Biochemist: The target is the CRISPR system Cms protein Csm2, from Cyanophyceae.

Its sequence is: MVGQPSSSSKLNRPVPRPSPTPSSSAEVNEKRPNTQIGSPQAKTQHRKNDTGDIVEEIIATIQNLKGGLQTYPIRDLVRHAQAFGPYLRNQRPSLETNQIRKFLDAVNQIKAKSLKGNSFAEIEVDIVLLKPKLAYSAARQSAIKALSKVISEAIDKVTTVEDFKRLVQLLEAIIAYHKAEGGK

The starting minibinder is: NSSSKNERKMELAMAFIGFFEPFLNLLEYLDSSPDSEDVREAKRRVDRIMDRAFDALDAALERIDRQ

Computed backbone of the complex, before any changes:
């Protein structure tokens, strides 16, 4: 009775292959779990450089101001901080606020002097010294480098109390949006 | 007289910046160097120098303010 075409040889229960899946391991290797998480995000972007377009956009805005930092349009400042705060949270390594605590304390001391009525001439030295303090922090901790680039450009545009107020607004907005993104 | 204090503080700050910049360049050079115990020790020594320099600057500025 050979009418069963070899299919009768159909032991279709070969299911129990012990294909031990070392090939299954190979298939599991195909799962590429790591690549999915890190790579795709790194590649979506119109952002083709390591520092990201937001850093260069903020720096270009500051460098192109026609006057001191007080001429930084407040709407642009907020929009920039809304992008840059998360950028600092999501960069690798991520910025953590305690890494810049001494710098933030220095800024707050200057704010306090200004609120007590000190003239710009009396706080100017403290403002000038913010740049080397921040550059040193960035040399020790790479997570600070992007912030240091942006804030150093801003400090170069500070020649009046009104300019310093805008510097504080920029810094505080960046920190606020960094915290909103889950930064500490 | 506070104008004189501000001028002296600014002179000190500008001198500090002139001192600081070469040491920052040295730190960046060491950071780009091949890793070794000698390079790591040099980084630690430069870090200590810079920390002490900032402390000394702060102390000097406070002395000027109190004069």
């Amino acid at each position: 009775m050979v009418g069963q075409p070899s299919s009768s040889s159909k032991l279709n229960r070969p299911v129990p292959r012990p294909s031990p899946t070392p090939s299954s391991s190979a298939e599991v290797n195909e799962k590429r779990p790591n690549t999915q998480i890190g790579s795709p995000q790194a590649k979506t972007q119109h952002r083709k450089n390591d520092t990201g377009d937001i850093v260069e956009e903020i720096i270009a805005t500051i460098q192109n101001l026609k006057g001191g930092l007080q001429t930084y349009p407040i709407r642009d400042l907020v929009r920039h901080a809304q992008a840059f705060g998360p950028y600092l949270r999501n960069q690798r390594p991520s910025l953590e606020t305690n890494q810049i605590r001494k710098f933030l304390d220095a800024v707050n001391q200057i704010k306090a002097k200004s609120l007590k009525g000190n003239s710009f001439a009396e706080i100017e030295v403290d403002i000038v010294l913010l740049k080397p303090k921040l550059a040193y922090s960035a040399a020790r901790q790479s997570a600070i480098k992007a912030l240091s680039k942006v804030i150093s450009e801003a400090i170069d545009k500070v020649t009046t109390v009104e300019d310093f107020k805008r510097l504080v607004q920029l810094l505080e907005a960046i920190i606020a949006y960094h915290k909103a993104e889950g930064g500490k | 007289n506070s104008s004189s204090k501000n001028e002296r503080k600014m002179e000190l700050a500008m001198a500090f910046i002139g001192f600081f910049e070469p040491f920052l360049n040295l730190l960046e050079y060491l950071d780009s160097s091949p890793d070794s115990e000698d390079v790591r020790e040099a980084k630690r020594r430069v870090d200590r120098i810079m920390d002490r320099a900032f402390d000394a600057l702060d102390a000097a500025l406070e002395r000027i303010d109190r004069q």

The structures and binding effects here are model predictions, so experiments might show something different.

Does the binder mutation F23→Y leave binding intact?

Structural biologist: Yes, predicted binding is essentially untouched. Position 23, in the binder's first helix, makes no lasting contact with the target as either phenylalanine or tyrosine, so the added hydroxyl seems to find no partner. The parent sequence, our best design so far, keeps F23.

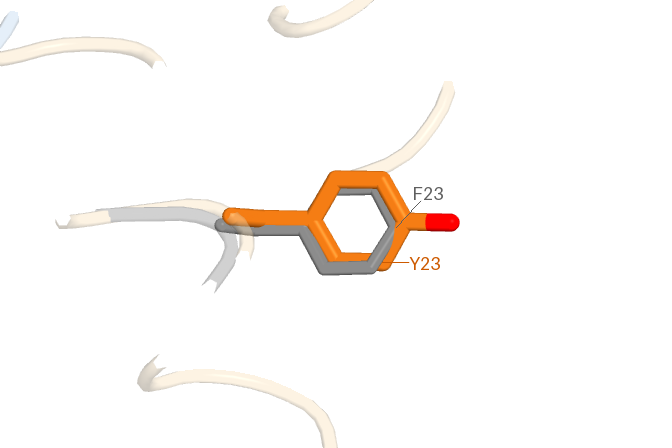
F23→Y, with the old binder laid onto the new pose, the old side chain gray and the new one orange; target residues, blue in close-ups, are too distant to appear. Throughout, dashed lines are the polar contacts of just the one model drawn; a bond that most other predictions lack is treated as absent in the text.

Biochemist: Can K9→A be regarded as beneficial for engagement of the target?

Structural biologist: No, it is predicted to be detrimental. This first-helix position rests against target V125 both before and after. Alanine probably covers the valine less well than lysine's long chain does, and it removes a positive charge near an acidic stretch of the target. K9 stays.

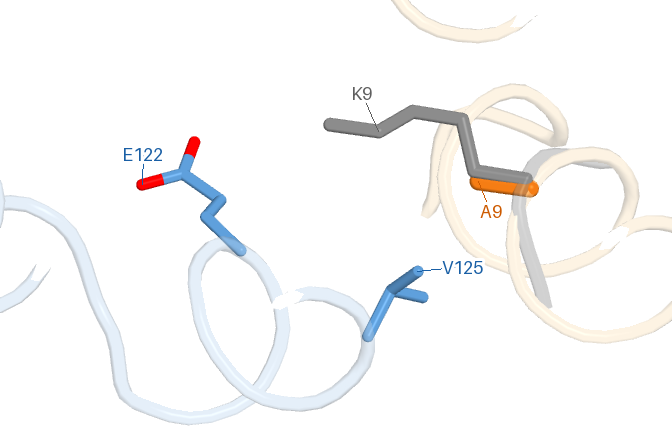
K9→A, with target E122 and V125.

Biochemist: Help me understand the effect of L26→Y on how well the binder recognises the target.

Structural biologist: Recognition improves in the model. Neither leucine nor tyrosine at this first-helix position touches the target consistently, so the contacts don't explain the gain. This variant becomes the parent sequence.

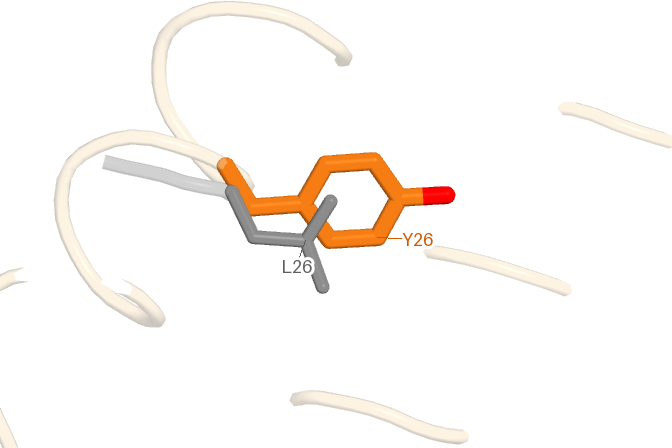
L26→Y, with no target residue near enough to be drawn.

Biochemist: Is binding lower or higher after N6→R?

Structural biologist: Lower, by prediction. N6, early in the first helix, lies against target E122. Arginine instead leans on target A121 and forms a salt bridge with E124. That charge pair apparently fails to make up for the fit of the smaller, neutral asparagine, which is retained.

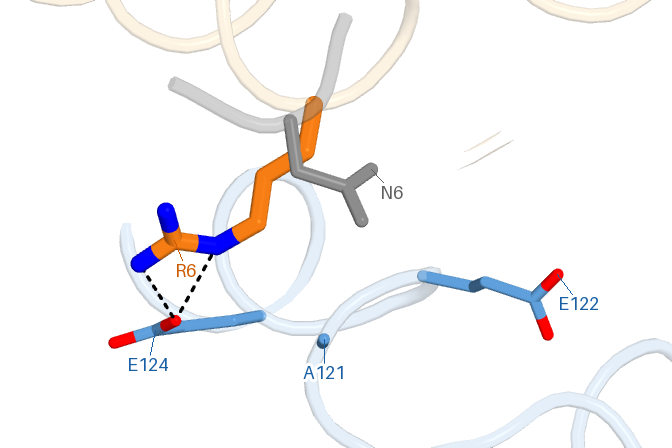
N6→R, with target A121, E122 and E124.

Biochemist: Does N6→K favour binding or disfavour it?

Structural biologist: It strongly disfavours predicted binding. Like arginine, lysine trades target E122 for contact with A121 and a salt bridge to E124. Elsewhere, binder K9 gains a hydrogen bond to the backbone of target E122 and a salt bridge to target D126, and binder D65 pairs with target K113, but binder M10 leaves target E124. Both variants suggest that a long, positive side chain suits position 6 poorly, so N6 stays.

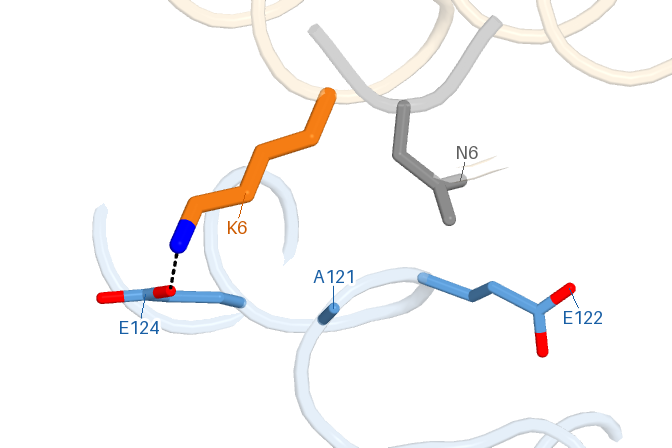
N6→K, with target A121, E122 and E124.

Biochemist: Does E28→D leave binding intact?

Structural biologist: No, it impairs modelled binding. E28, in the first helix, has no stable target partner, whereas aspartate forms a salt bridge with target K145, and binder L24 picks up target Y136. These gains don't account for the decline, though exposed salt bridges often earn little because both charges must shed water. We keep E28.

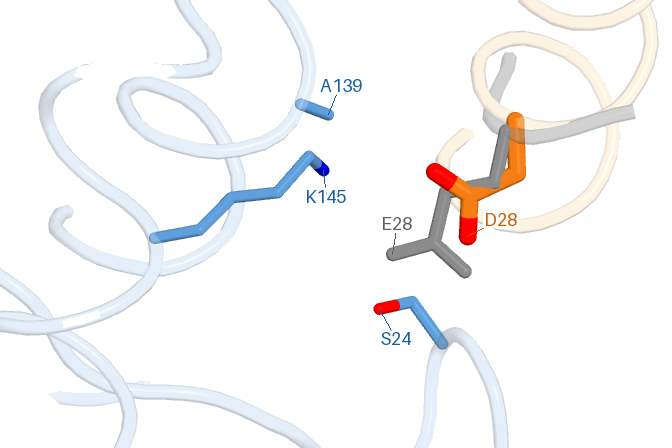
E28→D, with target S24, A139 and K145.

Biochemist: Is L24→F beneficial for engaging the target?

Structural biologist: No, it is predicted to be highly detrimental. L24, in the first helix, sits against target A135. Phenylalanine moves onto target P132 and Y136, and binder F20 loses those same contacts. The new ring seems to displace its neighbour a turn away, and a new hydrogen bond from binder N6 to the backbone of target A121 doesn't rescue it. The variant is dropped.

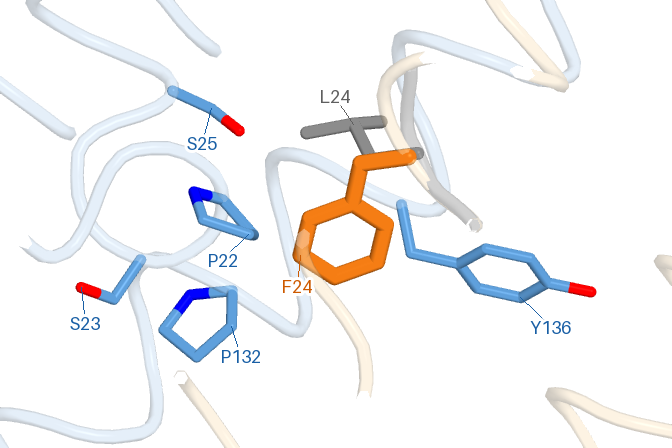
L24→F, with the old binder laid onto the new pose and target residues including P132 and Y136.

Biochemist: How does L24→I affect recognition of the target?

Structural biologist: Predicted recognition suffers. Isoleucine gives up leucine's contact with target A135 and meets Y136 and A139 instead. The two side chains are the same size, but isoleucine branches nearer the backbone, which may steer it away from A135 in this parent sequence. The mutation is not carried forward.

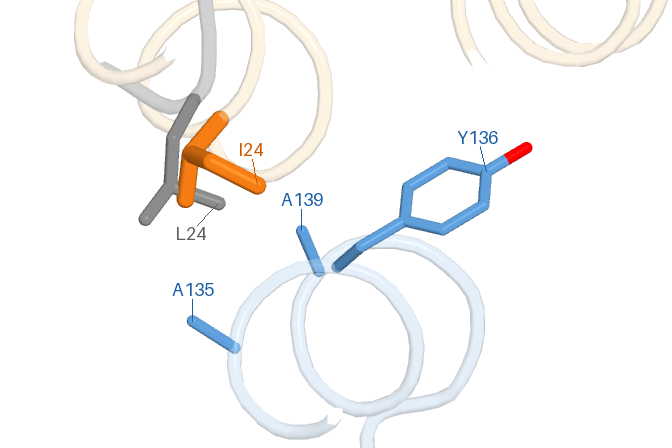
L24→I, with target A135, Y136 and A139.

Biochemist: After F54→S, is binding lower or higher?

Structural biologist: Much lower, as computed. F54, in the second helix, spreads its ring across target P132, K133 and Y136, while serine only grazes target K102 and K133. The binder shifts, and its M10 and F20 lose target E124 and P132, respectively. New contacts, including a salt bridge from binder D55 to target K102, apparently cannot replace that broad nonpolar surface. F54 stays.

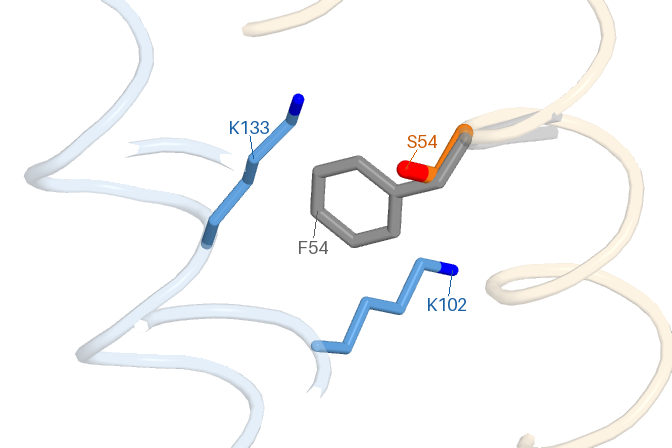
F54→S, with the old binder laid onto the new pose, beside target K102 and K133.

Biochemist: Is binding favoured or disfavoured by D58→W?

Structural biologist: Heavily disfavoured, the model says. D58, in the second helix, just brushes target K133; tryptophan presses against target A106, D126 and K133. Binder N6 and K9 gain polar contacts, while binder M10 loses target E124. The contacts alone don't explain so large a drop, but a bulky ring may sit poorly among charged residues that prefer water. D58 is kept.

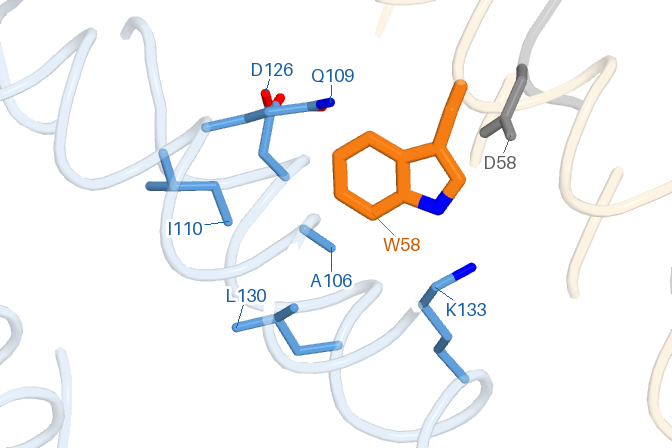
D58→W, with target residues including A106, D126 and K133.

Biochemist: Does binding remain intact with D47→E?

Structural biologist: Yes, and it is predicted to improve. This second-helix residue keeps the hydrogen bond from its backbone to target Y136 and now also lies against target R140. The extra methylene plausibly supplies the reach while preserving a charge that suits arginine. Binder E28 also gains contact with target A139, and binder D51 settles against target Y136. E47 joins Y26 in the parent sequence.

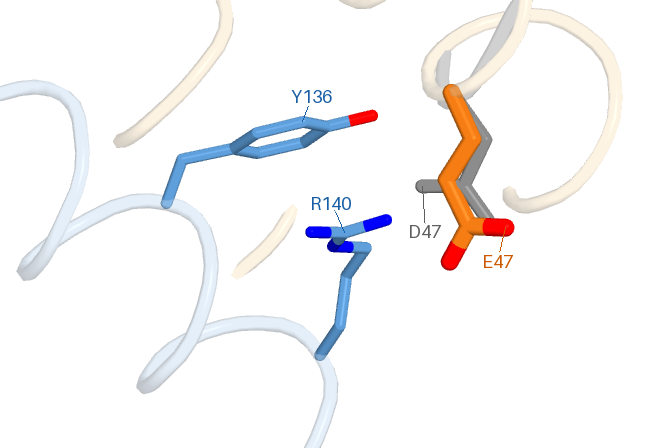
D47→E, with target Y136 and R140.

Biochemist: Can we count D51→Y as beneficial for engagement?

Structural biologist: No, it is very detrimental in the prediction. D51, in the second helix, rests against target Y136 and hydrogen-bonds to it, whereas tyrosine finds no lasting contact. The binder changes position, and its E47 gains a salt bridge to target R140 but loses its backbone bond to Y136. A short hydrogen-bond acceptor seems to fit here much better than a large ring, and D51 stays.

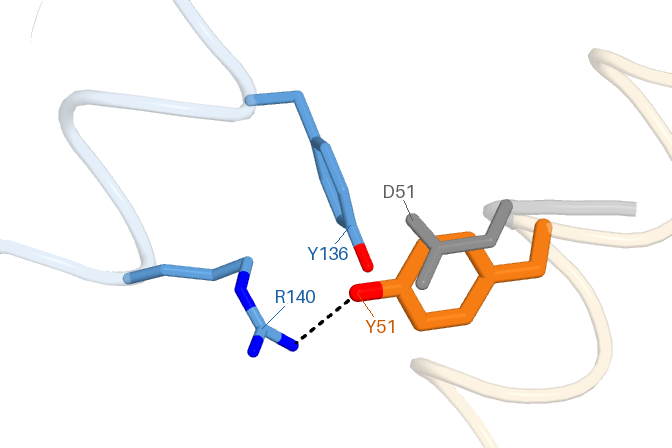
D51→Y, with target Y136 and R140.

Biochemist: I wonder what M50→Y does to recognition of the target.

Structural biologist: Modelled recognition suffers greatly. M50, in the second helix, nestles against target Y136. Tyrosine keeps that contact and adds a hydrogen bond to the backbone of target P132, but the binder moves. Its F20 loses target P132 and Y136, and its E47 loses the backbone bond to Y136, although binder E28 and E47 gain salt bridges to target K145 and R140. Flexible methionine probably fits where a rigid ring disturbs its neighbours. We keep M50.

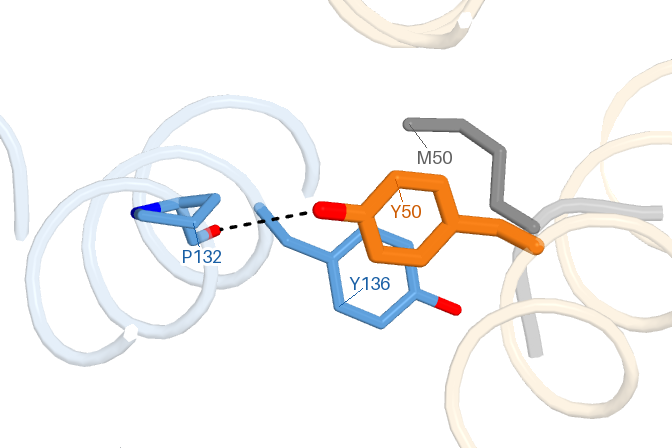
M50→Y, with target P132 and Y136.

Biochemist: With E47 now in the binder, is binding lower or higher after L24→F?

Structural biologist: Again it is predicted to be far lower. Phenylalanine swaps target A135 for P132 and Y136, binder F20 loses both, and binder E28 also loses target A139. The repeated pattern supports the idea that rings at positions 20 and 24 compete for one surface. The parent sequence is unchanged.

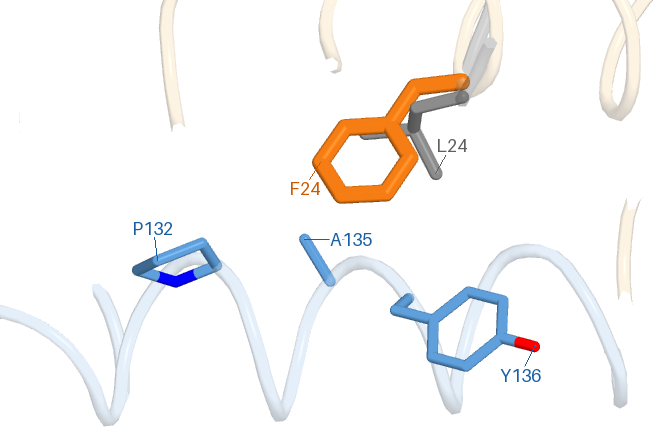
L24→F, with the old binder laid onto the new pose, beside target P132, A135 and Y136.

Biochemist: On this same parent sequence, does L24→I favour binding or disfavour it?

Structural biologist: It favours predicted binding. This time isoleucine preserves leucine's contact with target A135 and adds Y136, although binder F20 lets go of Y136. The earlier isoleucine variant differs only in having D47, so the effect appears to depend on a residue in the other helix. Holding A135 may be what matters, since every unfavourable variant at position 24 loses it. I24 enters the parent sequence.

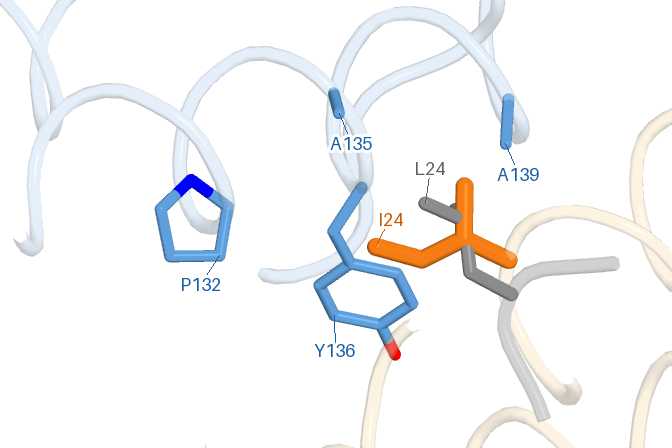
L24→I, with target P132, A135, Y136 and A139.

Biochemist: Does A15→E leave binding intact?

Structural biologist: No, it is expected to impair binding. Neither residue at this first-helix position holds a contact with the target, and binder F20 even regains target Y136, so the contacts leave the loss unexplained. A15 stays.

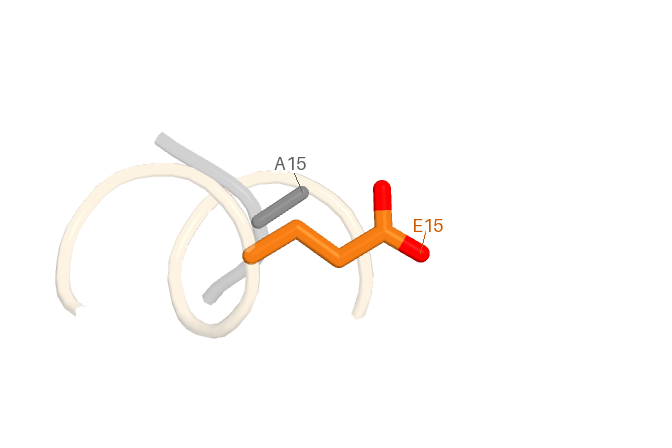
A15→E, with no target residue near enough to be drawn.

Biochemist: Which design is best overall?

Structural biologist: The one carrying L24→I, L26→Y and D47→E. It is predicted to bind far better than the starting design, and its interface is modelled with confidence.

Its sequence is: NSSSKNERKMELAMAFIGFFEPFINYLEYLDSSPDSEDVREAKRRVERIMDRAFDALDAALERIDRQ

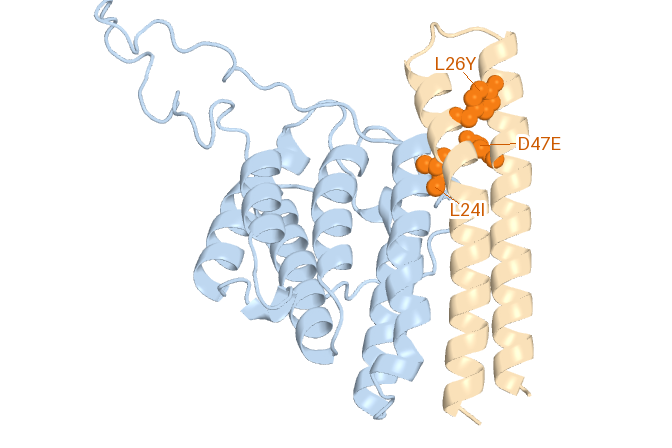
The whole final complex, with the target pale blue, the binder pale orange and side chains that differ from the start as orange spheres.

Biochemist: What does this target want from a binder?

Structural biologist: The predictions favour two helices presenting a largely nonpolar face to the target's helical surface from E122 to R140. Binder M10, A13, I17, L57 and L61 together cover target V125, V128 and L129. Binder F20 meets target P132, while I24, L27, M50 and F54 gather around target Y136. Among the residues compared, the preferences are an aromatic ring at 54, flexible methionine at 50 and, at 24, an aliphatic side chain that stays on target A135.

The favoured polar residues on the binder are glutamate at 47, reaching target R140, aspartate at 51, hydrogen-bonding to target Y136, asparagine at 6 and lysine at 9. Tyrosine at 26, alanine at 15 and glutamate at 28 are also preferred, for reasons the contacts don't reveal.

The predictions argue against large rings at binder positions 24, 50, 51 and 58, long positive side chains at 6, and small replacements at 9 or 54. They favour preserving the fit around target P132, A135 and Y136 over collecting extra salt bridges.